User: The target is the DNA mismatch repair protein MutT from Bacillales: MKKWFGSAAICVNDNYEVLMVRAKESDTWEVPSGSIEEGETPEECCVREVREETGYTVEVKELLFVKTSVIEEVNVKAHYFLVEIVGESTGIEDPDEIIDEVDWKSLSEIVKHKLTYAEDEKILANIVKSQMLHG

The starting nanobody, numbered sequentially along its chain, is: QVQLQESGGGVVGPGGSLRLACAFSGRTDSINQMAWFRQTPGEERDFVAAINLRYDLTSYGDFVEGRFTITRDNAKNTVNLQMNFLKPEDTADYYCAAGRARSITEEFDYWGQGTQVTVSS

Folding the sequences together gives this model.
């Protein structure tokens, strides 16, 4: 069975909205994510994918967990990180132009939209609600 | 300044179950992850499971294959590992670890003394 290794970024702003992206020709939303490249750490992958897909420069604050799943006969292992915006990147393009839209979504908006990974809804709600209660 | 003490190890037959517990105390505001590792003599430690203390999000090693569950009991200040469908290859010393980790591969700052699990026919 083939293996896929990647990183995903959860970024929550001061309005308790989550940074999300939607691919071209898709009606589903997801957090910025992508595959780890040769010689790259999961943290470096996370920062790179956010920059490529959204234009934001972020700092990794915390590993949340490693999600494992089987998708179409592929063993997927994705590192989920909590990140903070520290500035916008310049000079990096999304060479594949896969992403159509970037948005900041509240929990109420997240539950109204289809997510690429349905299991992420509970994860996002957990994190946002925890930040509302604990700062 | 974090103290960890494992318990619940023992001897069980193949297919059996054990529940390990890790009691923690001290300055726990300095840690964000707790984990279980296992080791057999002469081998490197294998990652078993981890739990993020802030969000209760969990991670598992590949060999776990759905057989183990890590949980947290805030009332008892423990992190537990429920191990089901045990196999002889699960025989090892099991260690609890705690730290402020940015990835599963980072070193953990605090380690318990270990508890032995033996699976034999």
């Amino acid at each position: 069975m083939k293996k896929w290794f990647g990183s995903a970024a959860i970024c929550v702003n001061d309005n308790y909205e989550v940074l999300m992206v939607r691919a071209k020709e898709s009606d589903t939303w997801e957090v910025p994510s992508g595959s780890i490249e040769e010689g790259e750490t999961p943290e470096e992958c996370c920062v790179r994918e956010v920059r490529e897909e959204t234009g934001y420069t972020v700092e990794v604050k915390e590993l949340l967990f490693v999600k494992t799943s089987v998708i179409e006969e592929v063993n997927v292992k994705a590192h989920y990180f909590l990140v903070e915006i520290v500035g916008e990147s310049t000079g990096i393009e999304d060479p594949d132009e896969i992403i159509d839209e970037v948005d900041w979504k509240s929990l109420s908006e997240i539950v109204k939209h289809k997510l690429t990974y349905a299991e992420d809804e509970k994860i996002l709600a957990n994190i946002v609600k925890s930040q509302m209660l604990h700062g | 300044q974090v103290q960890l003490q494992e318990s619940g190890g023992g001897v069980v037959g193949p297919g059996g179950s054990l529940r390990l517990a890790c009691a923690f105390s001290g300055r726990t505001d300095s840690i964000n992850q707790m984990a279980w590792f296992r080791q057999t003599p002469g081998e490197e430690r294998d990652f078993v499971a981890a739990i993020n203390l802030r969000y209760d999000l969990t991670s598992y090693g590949d060999f776990v294959e759905g057989r183990f569950t890590i949980t947290r009991d805030n009332a008892k200040n423990t992190v537990n590992l429920q191990m089901n469908f045990l196999k002889p290859e699960d025989t090892a010393d099991y260690y609890c670890a705690a730290g402020r980790a940015r990835s599963i591969t980072e070193e953990f700052d605090y380690w318990g003394q270990g508890t032995q699990v033996t699976v034999s026919s």

Reply: All structures and outcomes here come from computational prediction, not laboratory measurement.

User: Binder Asn32 grazes target Glu62, while Asn52 hydrogen-bonds to Glu62 and the Leu63 backbone. Could mutating asparagine 32 to serine and asparagine 52 to histidine boost binding?

Reply: Yes, it is predicted to, and this variant becomes the parent sequence. Ser32 remains peripheral. His52 keeps the bond to target Glu62 and packs against Glu62 and Leu64, so its ring may fill the site better. Binder Arg54 also trades its Glu62 salt bridge for contacts with target Ser130 and Gln131.

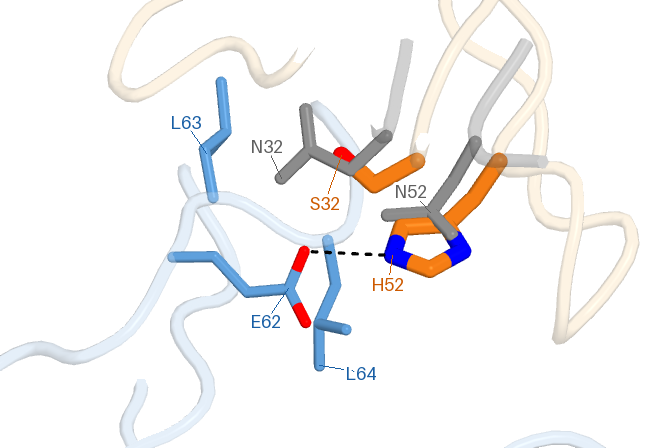
Asparagine 32 to serine and asparagine 52 to histidine (old gray, new orange), beside target Glu62, Leu63 and Leu64 (blue). Throughout, dashed lines are the polar contacts of just the one model drawn; some don't hold up in repeat predictions, and the text doesn't count them.

User: Binder Ala101 brushes target Glu62 and Leu63, and Ile104 rests on Leu63 and Val66. What's the likely effect of alanine 101 to valine with isoleucine 104 to valine?

Reply: No real change is predicted, so the parent sequence stays. Val101 forms a backbone hydrogen bond with target Leu63, while Val104 shifts to target Pro42, Glu43 and His79. Gains and losses may cancel.

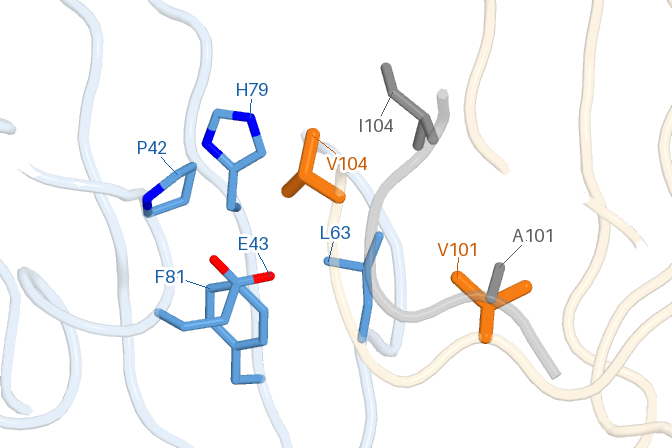
Alanine 101 to valine and isoleucine 104 to valine, near target Pro42, Leu63 and His79.

User: Binder Arg54 hydrogen-bonds to target Ser130 and lies against Gln131 and His134. Does arginine 54 to serine, with isoleucine 104 to threonine at the Leu63 and Val66 contact, sacrifice binding strength?

Reply: No, predicted strength is preserved, though neither mutation is kept. Both smaller residues make only glancing contact, suggesting that the old contacts are dispensable here.

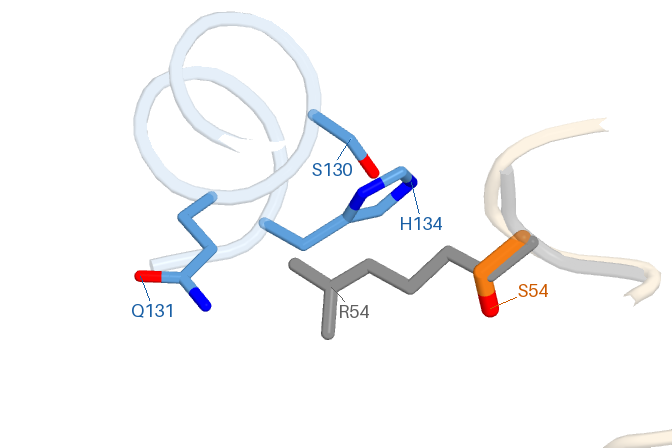
Arginine 54 to serine, near target Ser130, Gln131 and His134.

User: Binder Ser59 hydrogen-bonds to the target's Val66 backbone, and Ser103 skims Glu43 and Leu63. How do serine 59 to threonine and serine 103 to valine affect the bound state?

Reply: It is predicted to be destabilised. Val103 meets target Glu43 and Val60, but Thr59 rests on target Phe65 without the backbone bond. That loss may contribute, as may a broken salt bridge between binder Asp62 and target Lys77.

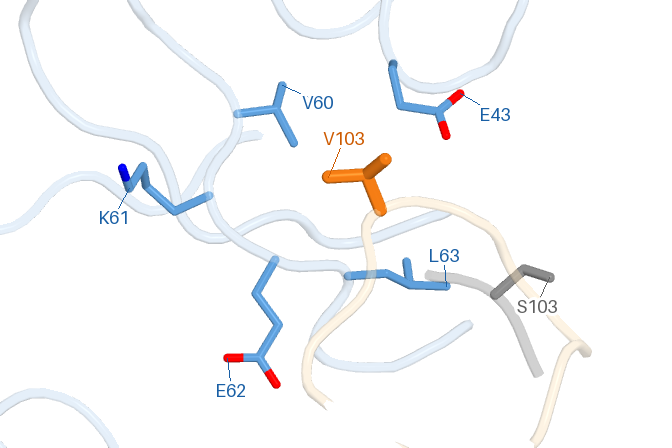
Serine 103 to valine, near target Glu43 and Val60.

User: Binder Tyr55 packs against target Leu64, Ile127 and Ser130, and binder Leu57 against Phe65 and Ile123. Do tyrosine 55 to phenylalanine and leucine 57 to glycine make the binder stickier?

Reply: No, it is predicted to be far less sticky, with no reliable placement on the target. Glycine probably leaves a hydrophobic patch uncovered, though the missing tyrosine hydroxyl could also matter.

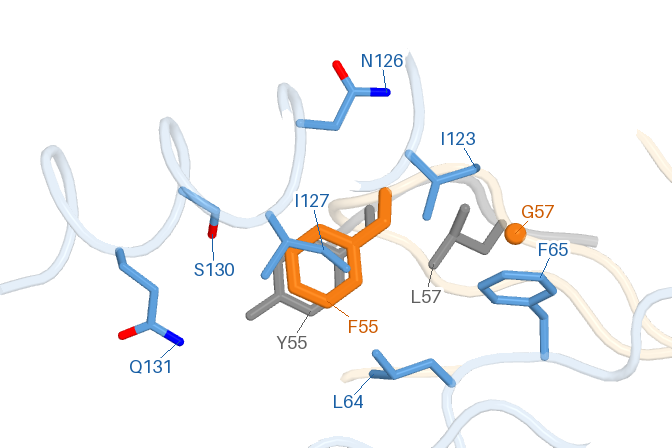
Tyrosine 55 to phenylalanine and leucine 57 to glycine, near target Leu64, Phe65 and Ile127.

User: Binder His52 contacts target Glu62 and Leu64, Leu57 covers Phe65 and Ile123, and Thr58 grazes Phe65 and Val66. Could mutating histidine 52, leucine 57 and threonine 58 all to phenylalanine boost binding?

Reply: No, predicted binding drops sharply, and no dependable complex emerges. The rings may crowd the interface, and phenylalanine cannot hydrogen-bond to target Glu62 as histidine does.

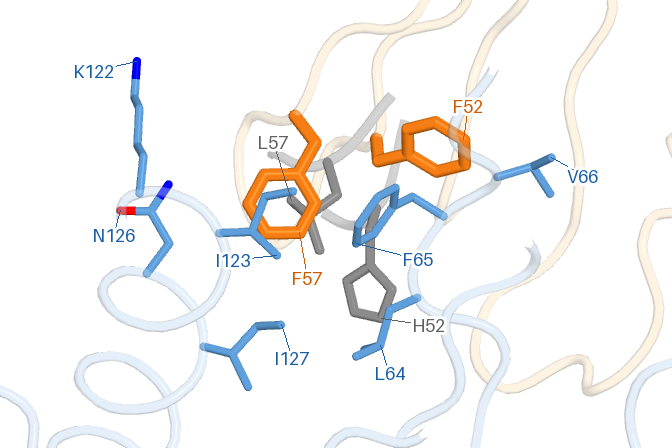
Histidine 52 and leucine 57 to phenylalanine, near target Leu64, Phe65 and Ile123.

User: Binder Ser32 hardly reaches target Glu62, while Arg54 bonds to Ser130. What's the likely effect of serine 32 to lysine with arginine 54 to asparagine?

Reply: A loss in binding is predicted. Lys32 gains a salt bridge to target Glu62, but binder His52 stops packing there and Asn54 only brushes target Ser130. Since an earlier variant tolerates losing Arg54, lysine disturbing His52 is a plausible cause.

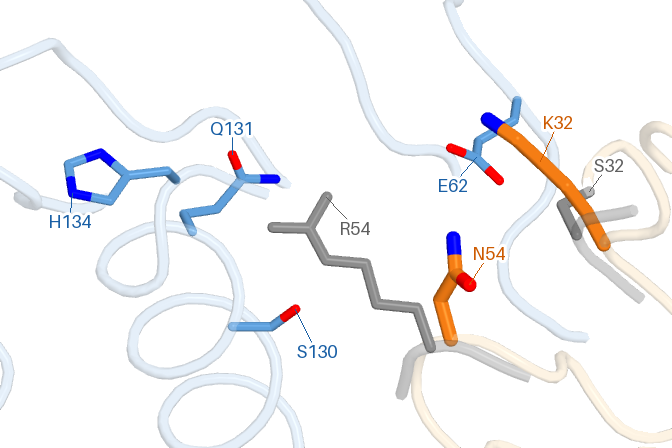
Serine 32 to lysine and arginine 54 to asparagine, near target Glu62 and Ser130.

User: Do arginine 54 to leucine, at the contact with target Ser130, and leucine 57 to asparagine, over target Phe65 and Ile123, sacrifice strength?

Reply: Yes, much of the predicted strength goes. Leu54 makes little contact, and Asn57 keeps target Phe65 but loses Ile123. A polar amide probably suits this greasy patch poorly.

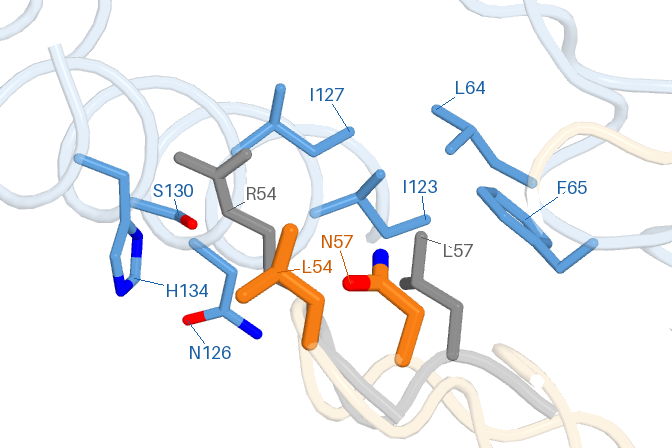
Arginine 54 to leucine and leucine 57 to asparagine, near target Phe65, Ile123 and Ser130.

User: Binder His52 bonds to target Glu62, Tyr55 covers Leu64 and Ile127, and Thr58 skims Phe65. How would you characterise the impact of histidine 52 to tyrosine, tyrosine 55 to arginine and threonine 58 to serine?

Reply: The modelled bound state is greatly destabilised, and its geometry is uncertain. Extra bulk at 52, or a charge against hydrophobic residues at 55, could be responsible.

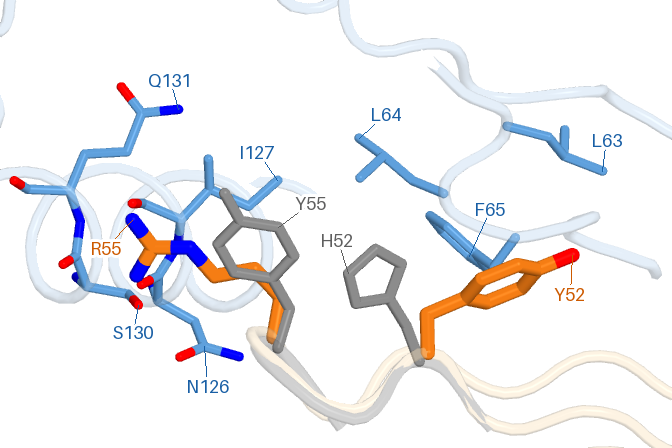
Histidine 52 to tyrosine and tyrosine 55 to arginine, overlaid on the parent pose near target Leu64 and Ile127.

User: Binder Tyr55 sits on target Leu64 and Ile127, while Ser59 and Ile104 both contact target Val66. Do tyrosine 55 to tryptophan, serine 59 to tryptophan and isoleucine 104 to alanine make it stickier?

Reply: No, it is expected to be much less sticky. No trustworthy arrangement is predicted, perhaps because the tryptophans are too large for these sites.

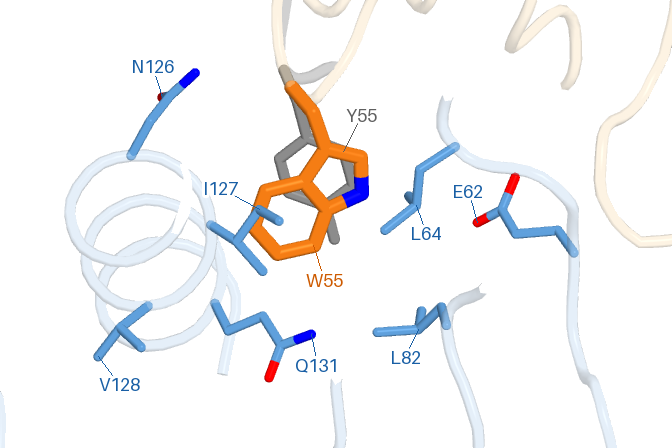
Tyrosine 55 to tryptophan, overlaid on the parent pose near target Leu64 and Ile127.

User: Binder His52 and Arg54 hydrogen-bond to target Glu62 and Ser130, respectively. Could histidine 52 to leucine with arginine 54 to serine boost binding?

Reply: No, predicted binding falls steeply, leaving no clear pose. Ser54 is tolerated in an earlier variant, so suspicion falls on losing histidine's polar ring.

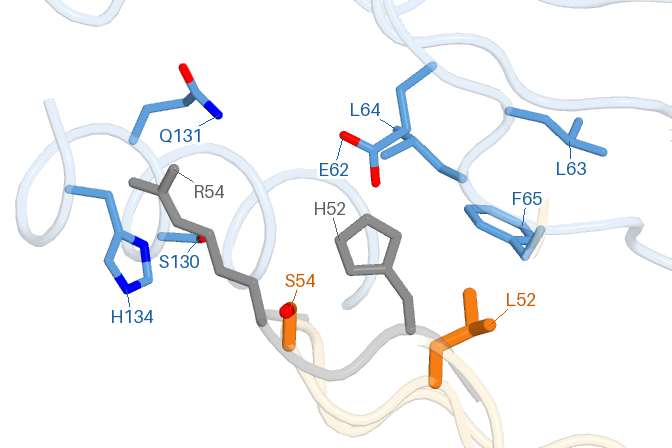
Histidine 52 to leucine and arginine 54 to serine, near target Glu62 and Ser130.

User: Binder Arg102 grazes target Glu43, Leu63 and Phe81, Ile104 rests on Leu63 and Val66, and Glu107 has no lasting contact. What's the likely effect of arginine 102 to glycine, isoleucine 104 to threonine and glutamate 107 to aspartate?

Reply: A gain is predicted, making this the parent sequence. Thr104 hydrogen-bonds to target Glu43 and packs against Val60, while Gly102 and Asp107 contact little or nothing. Binder Gln33 and Ser103 gain bonds to the target's Leu64 and Leu63 backbone, although the Lys77 salt bridge goes. Thr104 brings no gain in an earlier pairing, so glycine's flexibility may help this CDR3 loop resettle.

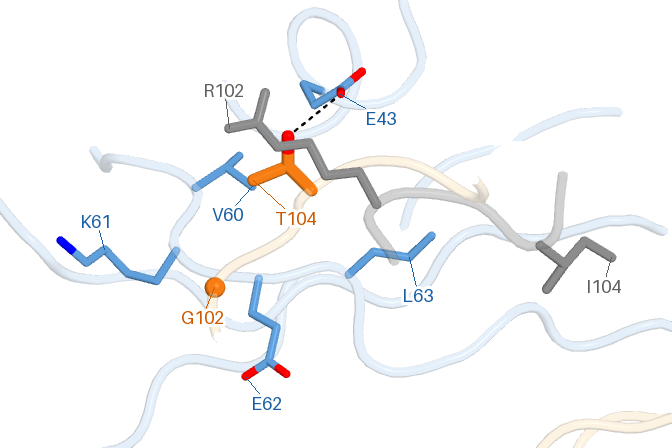
Arginine 102 to glycine and isoleucine 104 to threonine, near target Glu43, Val60 and Leu63.

User: Binder Tyr55 still covers target Leu64 and Ile127, and Asp56 brushes Asn126. Do tyrosine 55 to aspartate and aspartate 56 to isoleucine sacrifice strength?

Reply: Yes, a large loss is predicted, without a credible complex. Burying a carboxylate against hydrophobic side chains is probably costly.

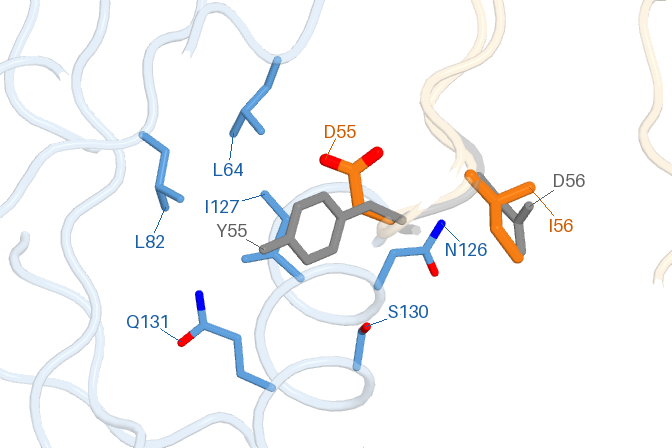
Tyrosine 55 to aspartate and aspartate 56 to isoleucine, overlaid on the parent pose near target Leu64, Asn126 and Ile127.

User: Binder Ser103 pairs its backbone with target Leu63. How does serine 103 to alanine, with tyrosine 55 to histidine at that same hydrophobic patch, affect the bound state?

Reply: It is predicted to be strongly destabilised, with contacts too uncertain to read. Alanine can still make backbone bonds, so the smaller, more polar ring at 55 is the likelier cause.

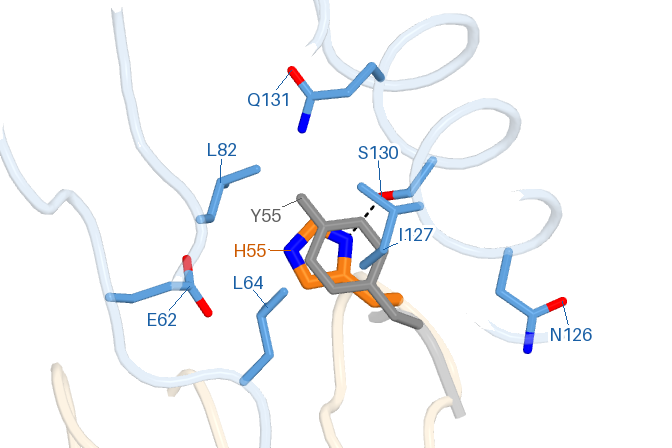
Tyrosine 55 to histidine, near target Leu64, Ile127 and Ser130.

User: Binder Ser103 has that bond to target Leu63, and Thr105 only skims Glu43 and Leu63. Do serine 103 to lysine and threonine 105 to methionine make it stickier?

Reply: Yes, it is predicted to be stickier, and becomes the parent sequence. Lys103 forms a salt bridge with target Glu43, which binder Thr104 releases, and lies against target Val60. Met105 spreads over target Leu63, Phe65 and Val66. Charge pairing and hydrophobic burial may both help.

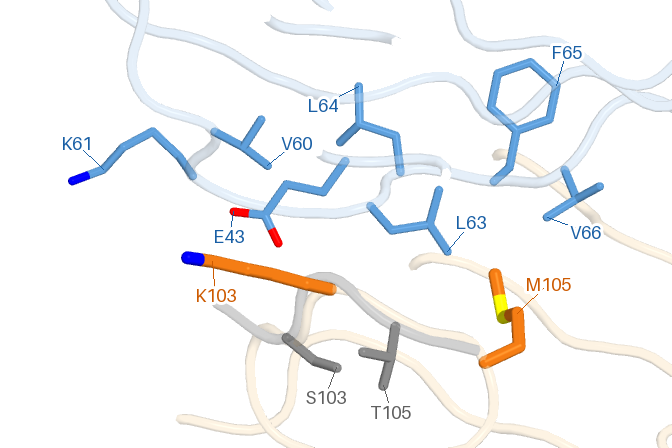
Serine 103 to lysine and threonine 105 to methionine, near target Glu43, Leu63 and Val66.

User: Binder Ser32 now bonds to target Glu62, Arg54 bonds to Ser130, and Tyr55 covers Leu64 and Ile127. Could serine 32 to asparagine, arginine 54 to lysine and tyrosine 55 to phenylalanine boost binding?

Reply: No, they are predicted to reduce it greatly. Lys54 trades target Ser130 for His134, but Asn32 keeps the hydrogen bond and Phe55 the packing. These contacts do not explain so large a drop.

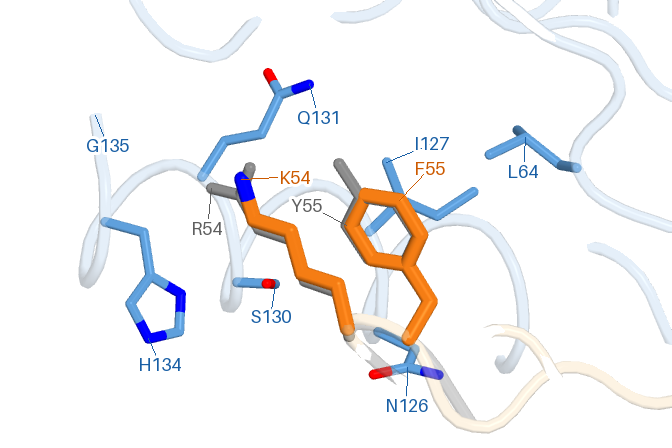
Arginine 54 to lysine and tyrosine 55 to phenylalanine, near target Leu64, Ser130 and His134.

User: Which design is best overall, and what does this target want?

Reply: The variant that adds Lys103 and Met105 is best, with far better predicted binding than the start: QVQLQESGGGVVGPGGSLRLACAFSGRTDSISQMAWFRQTPGEERDFVAAIHLRYDLTSYGDFVEGRFTITRDNAKNTVNLQMNFLKPEDTADYYCAAGRAGKTMEDFDYWGQGTQVTVSS

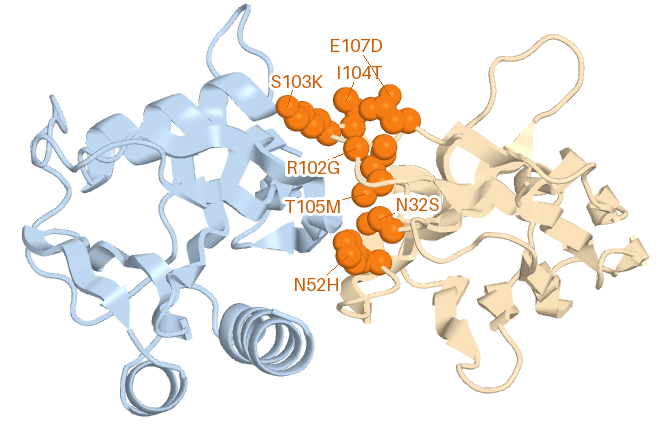
The final complex, with the target pale blue, the binder pale orange and mutated side chains as orange spheres.

The predictions favor covering the target's Glu62 to Val66 strand and the helix bearing Ile123 and Ile127. In the binder's CDR2, that means histidine's polar ring at 52, tyrosine at 55, hydrophobic leucine at 57 and a small hydrogen-bonding serine at 59. Arg54 reaches target Ser130 but appears less essential. In CDR1, Ser32 and Gln33 hydrogen-bond to the strand. In CDR3, the predictions favor flexible glycine at 102, a positive charge at 103 facing target Glu43, and a long hydrophobic side chain at 105.

They disfavor replacing Tyr55, even with another aromatic, swapping His52 for leucine or larger rings, and putting glycine, asparagine or phenylalanine at 57. Because every variant combines mutations, these single-position preferences remain inferences.